The target is a type II toxin-antitoxin system RelE/ParE family toxin.

Target sequence: MSWAWEYAFGAEEAARTAPTAFLTEVERKAAELVRAAEAQYLQGRSHVGGDPKGGDITVPGGMFTYRIVVRAERVYVVQITHLGF

Starting minibinder sequence: SNADLSSKERQKIIEKGFKIFRKLLRENKDKPGKIDELASELRKELKKITDSEEIIEAFVKAFKKQMAAQ

In silico complex, binder last:
């Protein structure tokens, strides 16, 4: 099983109507988060819970909120906010 | 070049704006009946960091949309 990212918790609907240029930046950054999580958690698979696993990231055009679920090997983009300018 | 300097200043304002935006969302995520009041508070705080009506209105519009969609 390999790490991946996906939209979740209603962010799929927001992504359907967001501008492509903004989505490109969100998806590029989500892929970077996947690679970082894979490097961090595959090397130390003894880590279970305790640490905060998520946050908010600003990208060109807006920001997104993500959560990392280690047991699922997933980064979920759970909210996107596009500023519209 | 010259556009980079202007873009850098604009990006700093946007990052500060998102800090305010995220704080208000987190502190009030269980208060859907307060959207207009909180949007007014967001506008007040953003005016402290920028005079750009374009930036302020973009944040306020996004905030109301995100609060309504919780």
């Amino acid at each position: 099983m390999s790490w991946a990212w996906e939209y979740a918790f209603g962010a799929e609907e927001a992504a359907r109507t967001a501008p492509t240029a903004f989505l490109t930046e969100v998806e590029r950054k989500a892929a970077e988060l996947v690679r970082a999580a894979e490097a961090q958690y595959l090397q130390g698979r003894s880590h279970v819970g305790g640490d905060p696993k998520g946050g908010d990231i600003t990208v060109p055009g807006g920001m997104f909120t993500y959560r990392i679920v280690v047991r699922a090997e997933r980064v979920y983009v759970v909210q996107i906010t596009h500023l519209g300018f | 070049s010259n556009a980079d300097l202007s873009s850098k200043e604009r990006q700093k304002i946007i990052e500060k704006g998102f800090k305010i935006f995220r704080k208000l969302l987190r502190e009030n995520k269980d208060k859907p009946g307060k959207i207009d009041e909180l949007a007014s508070e967001l506008r007040k705080e953003l005016k402290k960091i920028t005079d750009s009506e374009e930036i302020i209105e973009a944040f306020v519009k996004a905030f109301k949309k995100q609060m309504a969609a919780q």

All structures and binding effects described here are model predictions, not experimental findings.

## Variant 1: Asp51 to Ser

Mutating the binder's Asp51 to Ser gives a variant predicted to be on par with its parent, the starting design. This position lies in a loop, and neither side chain keeps steady contact with the target, which probably explains why losing the charge matters little. The mutation is not kept.

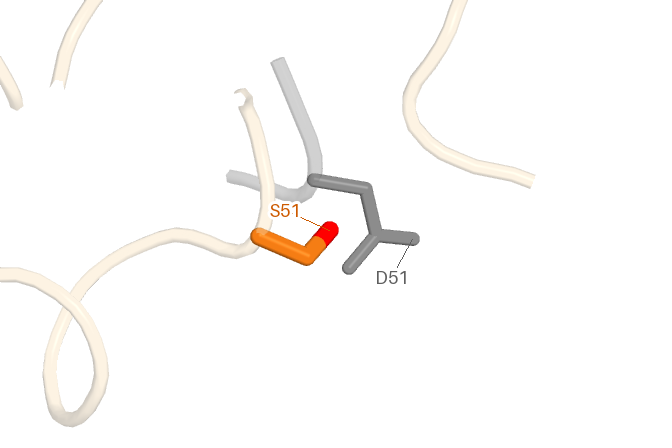
Asp51 to Ser, with the old side chain in gray and the new in orange; target residues, blue in close-ups, are too distant to appear here. These views use one predicted model apiece and draw its polar contacts as dashes; the text counts only contacts that most of the models share.

## Variant 2: Phe18 to Leu and Glu54 to His

With Phe18 to Leu and Glu54 to His in place, predicted binding falls. In the parent, Phe18 on helix 1 rests against the target's Thr58, Gly62, Met63, Thr81 and Leu83, while Glu54 on helix 3 only grazes target Phe85. The variant cannot be placed reliably on the target, and neither mutation can be blamed alone. The parent stays.

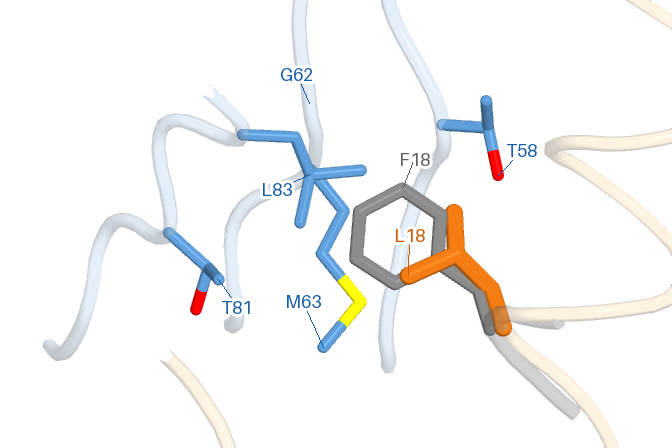
Phe18 to Leu, with target Thr58, Gly62, Met63, Thr81 and Leu83.

## Variant 3: Arg10 to Lys

Changing Arg10 to Lys is expected to leave the interaction about the same. From helix 1, either side chain lies against target Phe85. Both have a long hydrocarbon stem with a positive tip, so they plausibly suit the aromatic ring equally well. Arg10 remains.

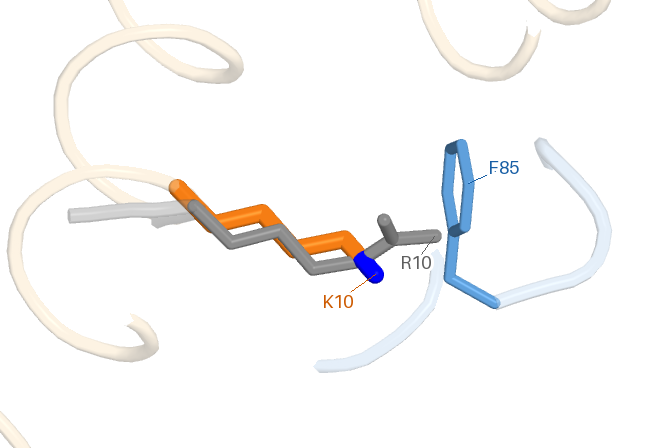
Arg10 to Lys, beside target Phe85.

## Variant 4: Phe18 to Ala

The Phe18 to Ala variant is computed to bind more strongly than the parent. Where the ring spreads across target Thr58, Gly62, Met63, Thr81 and Leu83, alanine's methyl group just brushes Thr58 and Met63.

The contacts alone don't explain the gain. Perhaps a bulky residue here keeps helix 1 from settling against the target's strands, a problem leucine could share. This variant becomes the parent.

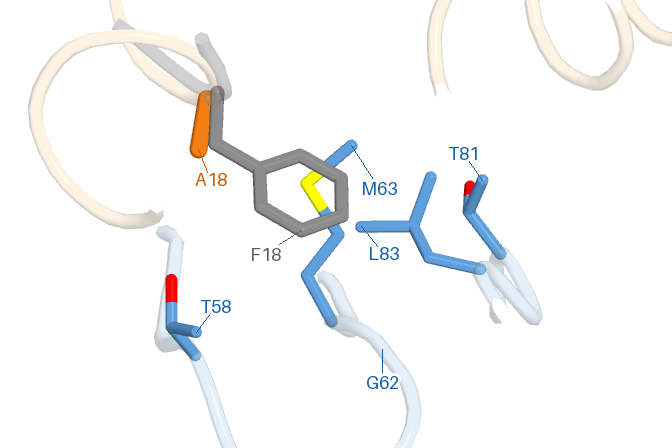
Phe18 to Ala, with target Thr58, Gly62, Met63, Thr81 and Leu83.

## Variant 5: Arg10 to Ser and Phe21 to Gly

Per the model, Arg10 to Ser together with Phe21 to Gly probably lowers affinity sharply. In the parent, Arg10 now only skims target Phe85, but Phe21, also on helix 1, presses against target Met63 and Thr81.

No dependable bound structure emerges for the variant. Glycine removes the ring and tends to destabilize helices, making it the likelier culprit, though the two effects aren't separated. Both mutations are dropped.

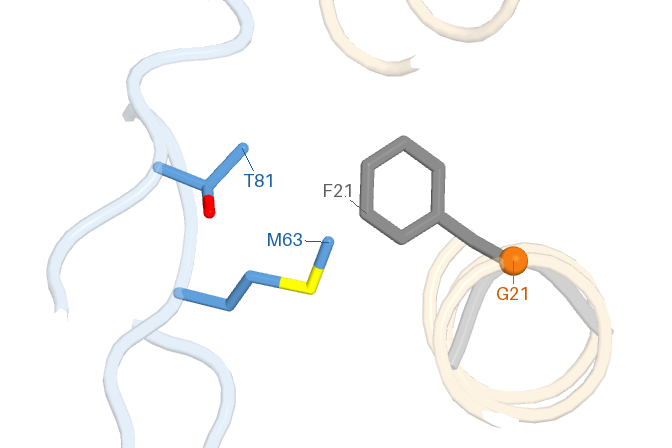
Phe21 to Gly, overlaid on the parent's pose, with target Met63 and Thr81.

## Variant 6: Phe59 to Leu

For Phe59 to Leu, the model expects binding to fall. Phe59 on helix 3 contacts the target's hydrophobic loop residues Leu83 and Phe85, whereas leucine reaches only Leu83. Binder Glu54 picks up contact with Phe85, but binder Phe21 loses target Thr81. Hydrophobicity alone seems insufficient without the ring's reach and shape, and Phe59 stays.

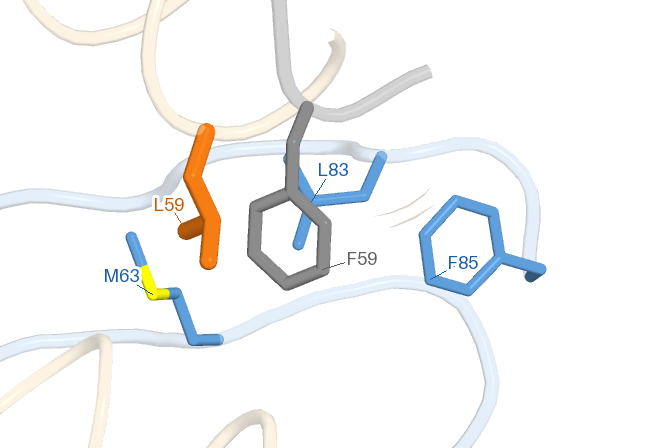
Phe59 to Leu, with target Met63, Leu83 and Phe85.

## Variant 7: Gln66 to Tyr

Gln66 to Tyr yields a variant predicted to be a poorer binder than the parent. Gln66, on helix 3, sits against target Thr81 and hydrogen-bonds to it. Tyrosine shifts both the packing and the hydrogen bond to target Gln79. The slimmer, flexible amide may simply fit this polar stretch of strand better, and it is retained.

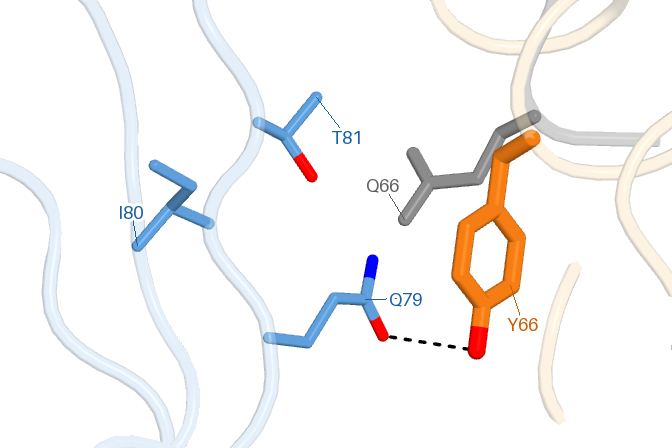
Gln66 to Tyr, with target Gln79, Ile80 and Thr81.

## Variant 8: Phe21 to Tyr and Lys29 to Glu

With Phe21 to Tyr and Lys29 to Glu, modelled binding stays level. Tyrosine preserves the ring's contacts with target Met63 and Thr81, and loop position 29 has no lasting target contact with either charge. Although binder Gln66 loses its hydrogen bond to Thr81, position 21 appears to tolerate another aromatic residue. The parent is unchanged.

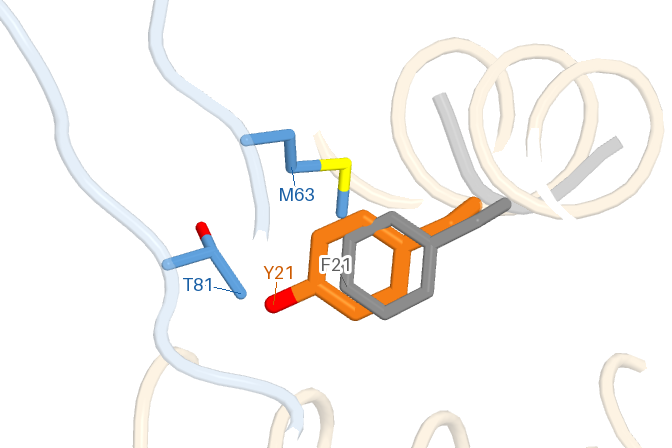
Phe21 to Tyr, with target Met63 and Thr81.

## Variant 9: Ile14 to Val

Ile14 to Val is predicted to leave the interaction essentially unaffected. Valine is a carbon smaller but still meets target Phe85 from helix 1, and neighboring binder Glu15 gains contact with target Thr58. Either compact, branched side chain seems adequate. Ile14 stays.

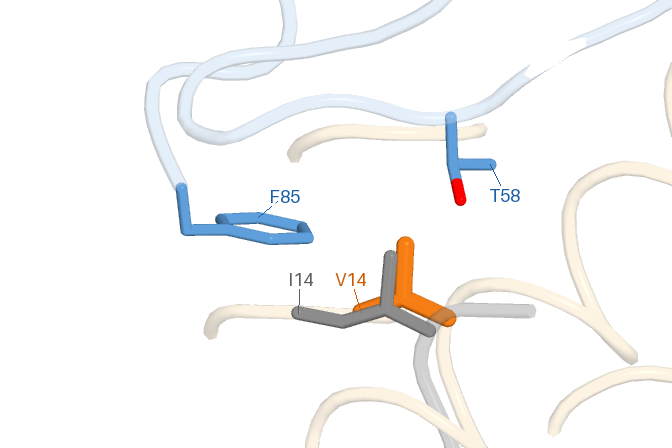
Ile14 to Val, with target Thr58 and Phe85.

## Variant 10: Phe21 to Gln and Ile55 to Trp

The variant carrying Phe21 to Gln and Ile55 to Trp is computed to bind far less strongly. In the parent, Phe21 covers target Met63 and Thr81, and Ile55 on helix 3 leans on target Phe85.

The model finds no convincing placement for the variant. A polar amide may replace the ring poorly, tryptophan may crowd Phe85, or both. Neither mutation goes forward.

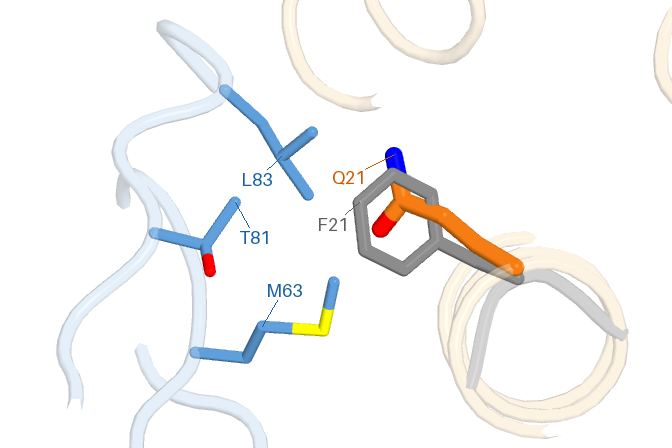
Phe21 to Gln, overlaid on the parent's pose, with target Met63, Thr81 and Leu83.

## Variant 11: Ala58 to Gly

According to the model, Ala58 to Gly probably boosts affinity. Alanine on helix 3 contacts target Phe85, while glycine only lightly touches Leu83 and Phe85. Over on helix 1, binder Glu15 gains packing and a hydrogen bond with target Thr58.

Glycine usually costs helix stability, but removing the methyl group may let the binder seat itself better. This becomes the parent, carrying Ala18 and Gly58.

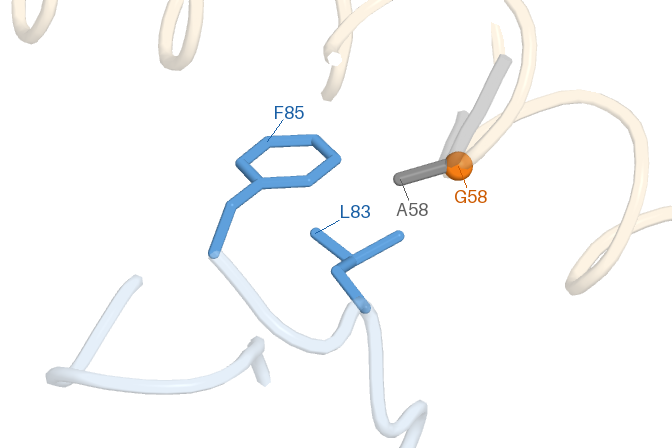
Ala58 to Gly, with target Leu83 and Phe85.

## Variant 12: Phe21 to Asp

For Phe21 to Asp, the model expects binding to fall steeply. The ring that covers target Met63 and Thr81 gives way to a short, charged side chain, and the bound arrangement becomes uncertain. Here position 21 changes alone, supporting the idea that this patch needs a broad nonpolar partner. Phe21 is retained.

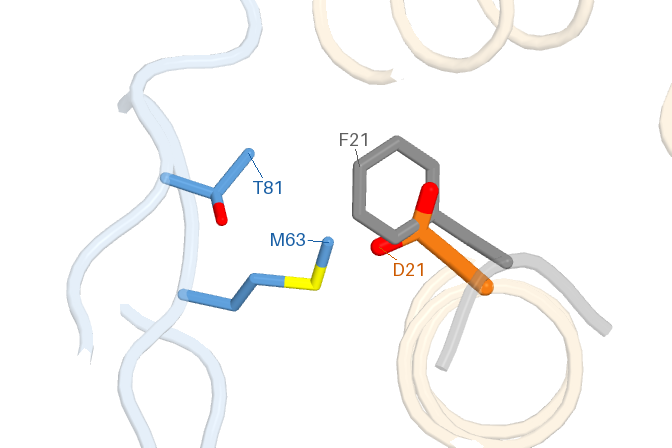
Phe21 to Asp, with target Met63 and Thr81.

## Variant 13: Glu9 to Gln and Arg22 to Gln

Glu9 to Gln plus Arg22 to Gln, both on helix 1, is predicted to make a better binder than the parent. Position 9 has no steady target contact before or after. Gln22 gives up arginine's salt bridge to target Asp56, but still rests against it and adds a hydrogen bond to target Gln79.

Elsewhere, binder Phe59 gains contact with target Met63, while binder Glu15 loses its hold on target Thr58. The new contacts may explain the gain, though a contribution from Gln9 can't be excluded. Both mutations enter the parent.

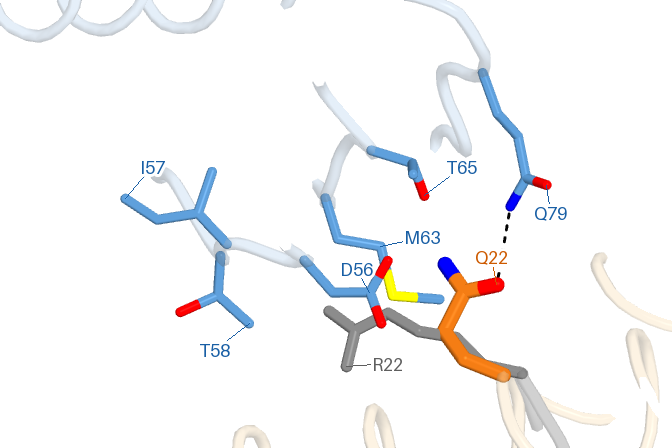
Arg22 to Gln, with nearby target residues including Asp56, Met63 and Gln79.

## Variant 14: Phe59 to Leu

With Phe59 to Leu in this newer parent, predicted binding drops sharply. Phe59 now spans target Met63, Leu83 and Phe85, and leucine again keeps only Leu83. New contacts from binder Glu15 to target Thr58 and binder Ala18 to target Met63 don't compensate. The penalty may exceed that in variant 6 because the ring now does more. Phe59 stays.

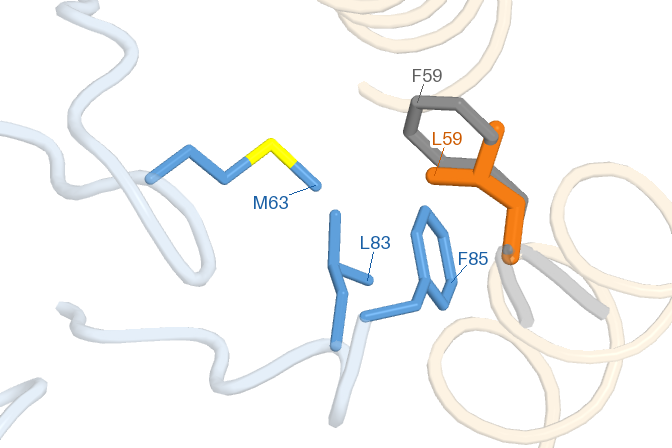
Phe59 to Leu, with target Met63, Leu83 and Phe85.

## Variant 15: Phe21 to Glu and Glu54 to Gln

With Phe21 to Glu and Glu54 to Gln, the interaction is predicted to be strongly disfavored. The parent's Phe21 lies on target Met63 and Thr81, while its Glu54 hardly reaches target Phe85. The variant has no trustworthy bound structure. Its resemblance to Phe21 to Asp points toward the charged replacement for the ring, though Gln54 is not tested alone. Neither is kept.

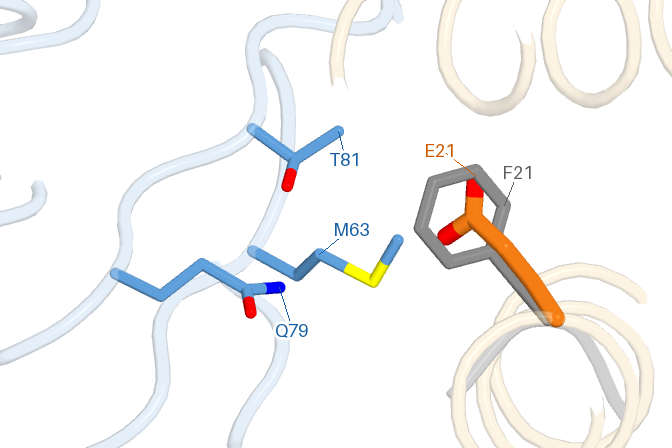
Phe21 to Glu, overlaid on the parent's pose, with target Met63, Gln79 and Thr81.

## Variant 16: Ile14 to Trp

The Ile14 to Trp variant is modelled to bind much less strongly than the parent. Tryptophan keeps isoleucine's contact with target Phe85 and extends to Thr58, Gly62 and Leu83, while binder Ala18 gains contact with target Met63.

However, binder Gln11 loses its hydrogen bond to target Thr58, and binder Gln22 switches its bond from target Gln79 to Thr65. The large ring may push helix 1 out of position despite touching more of the target. Ile14 remains.

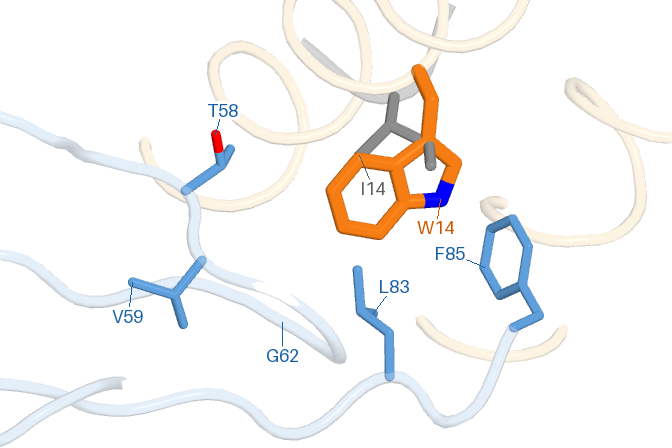
Ile14 to Trp, with target Thr58, Val59, Gly62, Leu83 and Phe85.

## What this target wants

The best design is variant 13, which combines Glu9 to Gln, Phe18 to Ala, Arg22 to Gln and Ala58 to Gly. It is predicted to bind far better than the start, with a confidently modelled interface.

Final sequence: SNADLSSKQRQKIIEKGAKIFQKLLRENKDKPGKIDELASELRKELKKITDSEEIIEGFVKAFKKQMAAQ

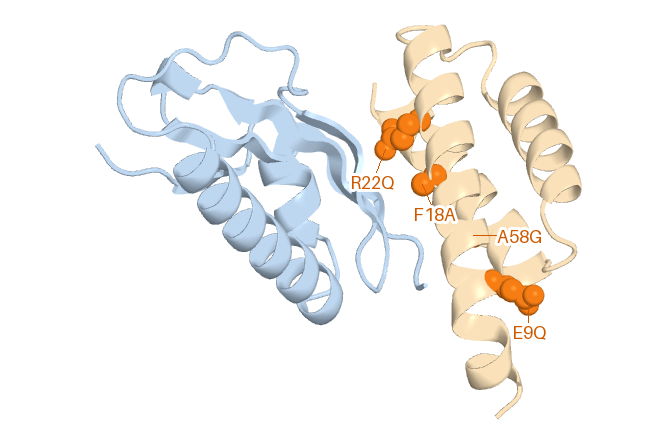
The final complex, with the target in pale blue, the binder in pale orange and side chains that differ from the start as orange spheres.

The predictions favor an interface built on aromatic residues at binder positions 21 and 59. Phe21 covers target Met63 and Thr81, with tyrosine apparently acceptable, and Phe59 bridges target Met63, Leu83 and Phe85. The binder's branched Ile14 and Ile55 also meet Phe85, and valine serves at 14. At binder positions 18 and 58, small residues are preferred even though they touch less.

Polar contacts surround this core. The binder's Gln11, Gln22 and Gln66 hydrogen-bond to target Thr58, Gln79 and Thr81, respectively, and its Arg26 forms a salt bridge with target Asp56, although positions 11 and 26 are untested.

The predictions argue against leucine at 59, tryptophan at 14 and tyrosine at 66. Above all, they favor keeping a ring at 21, since every variant without one is expected to bind far more weakly.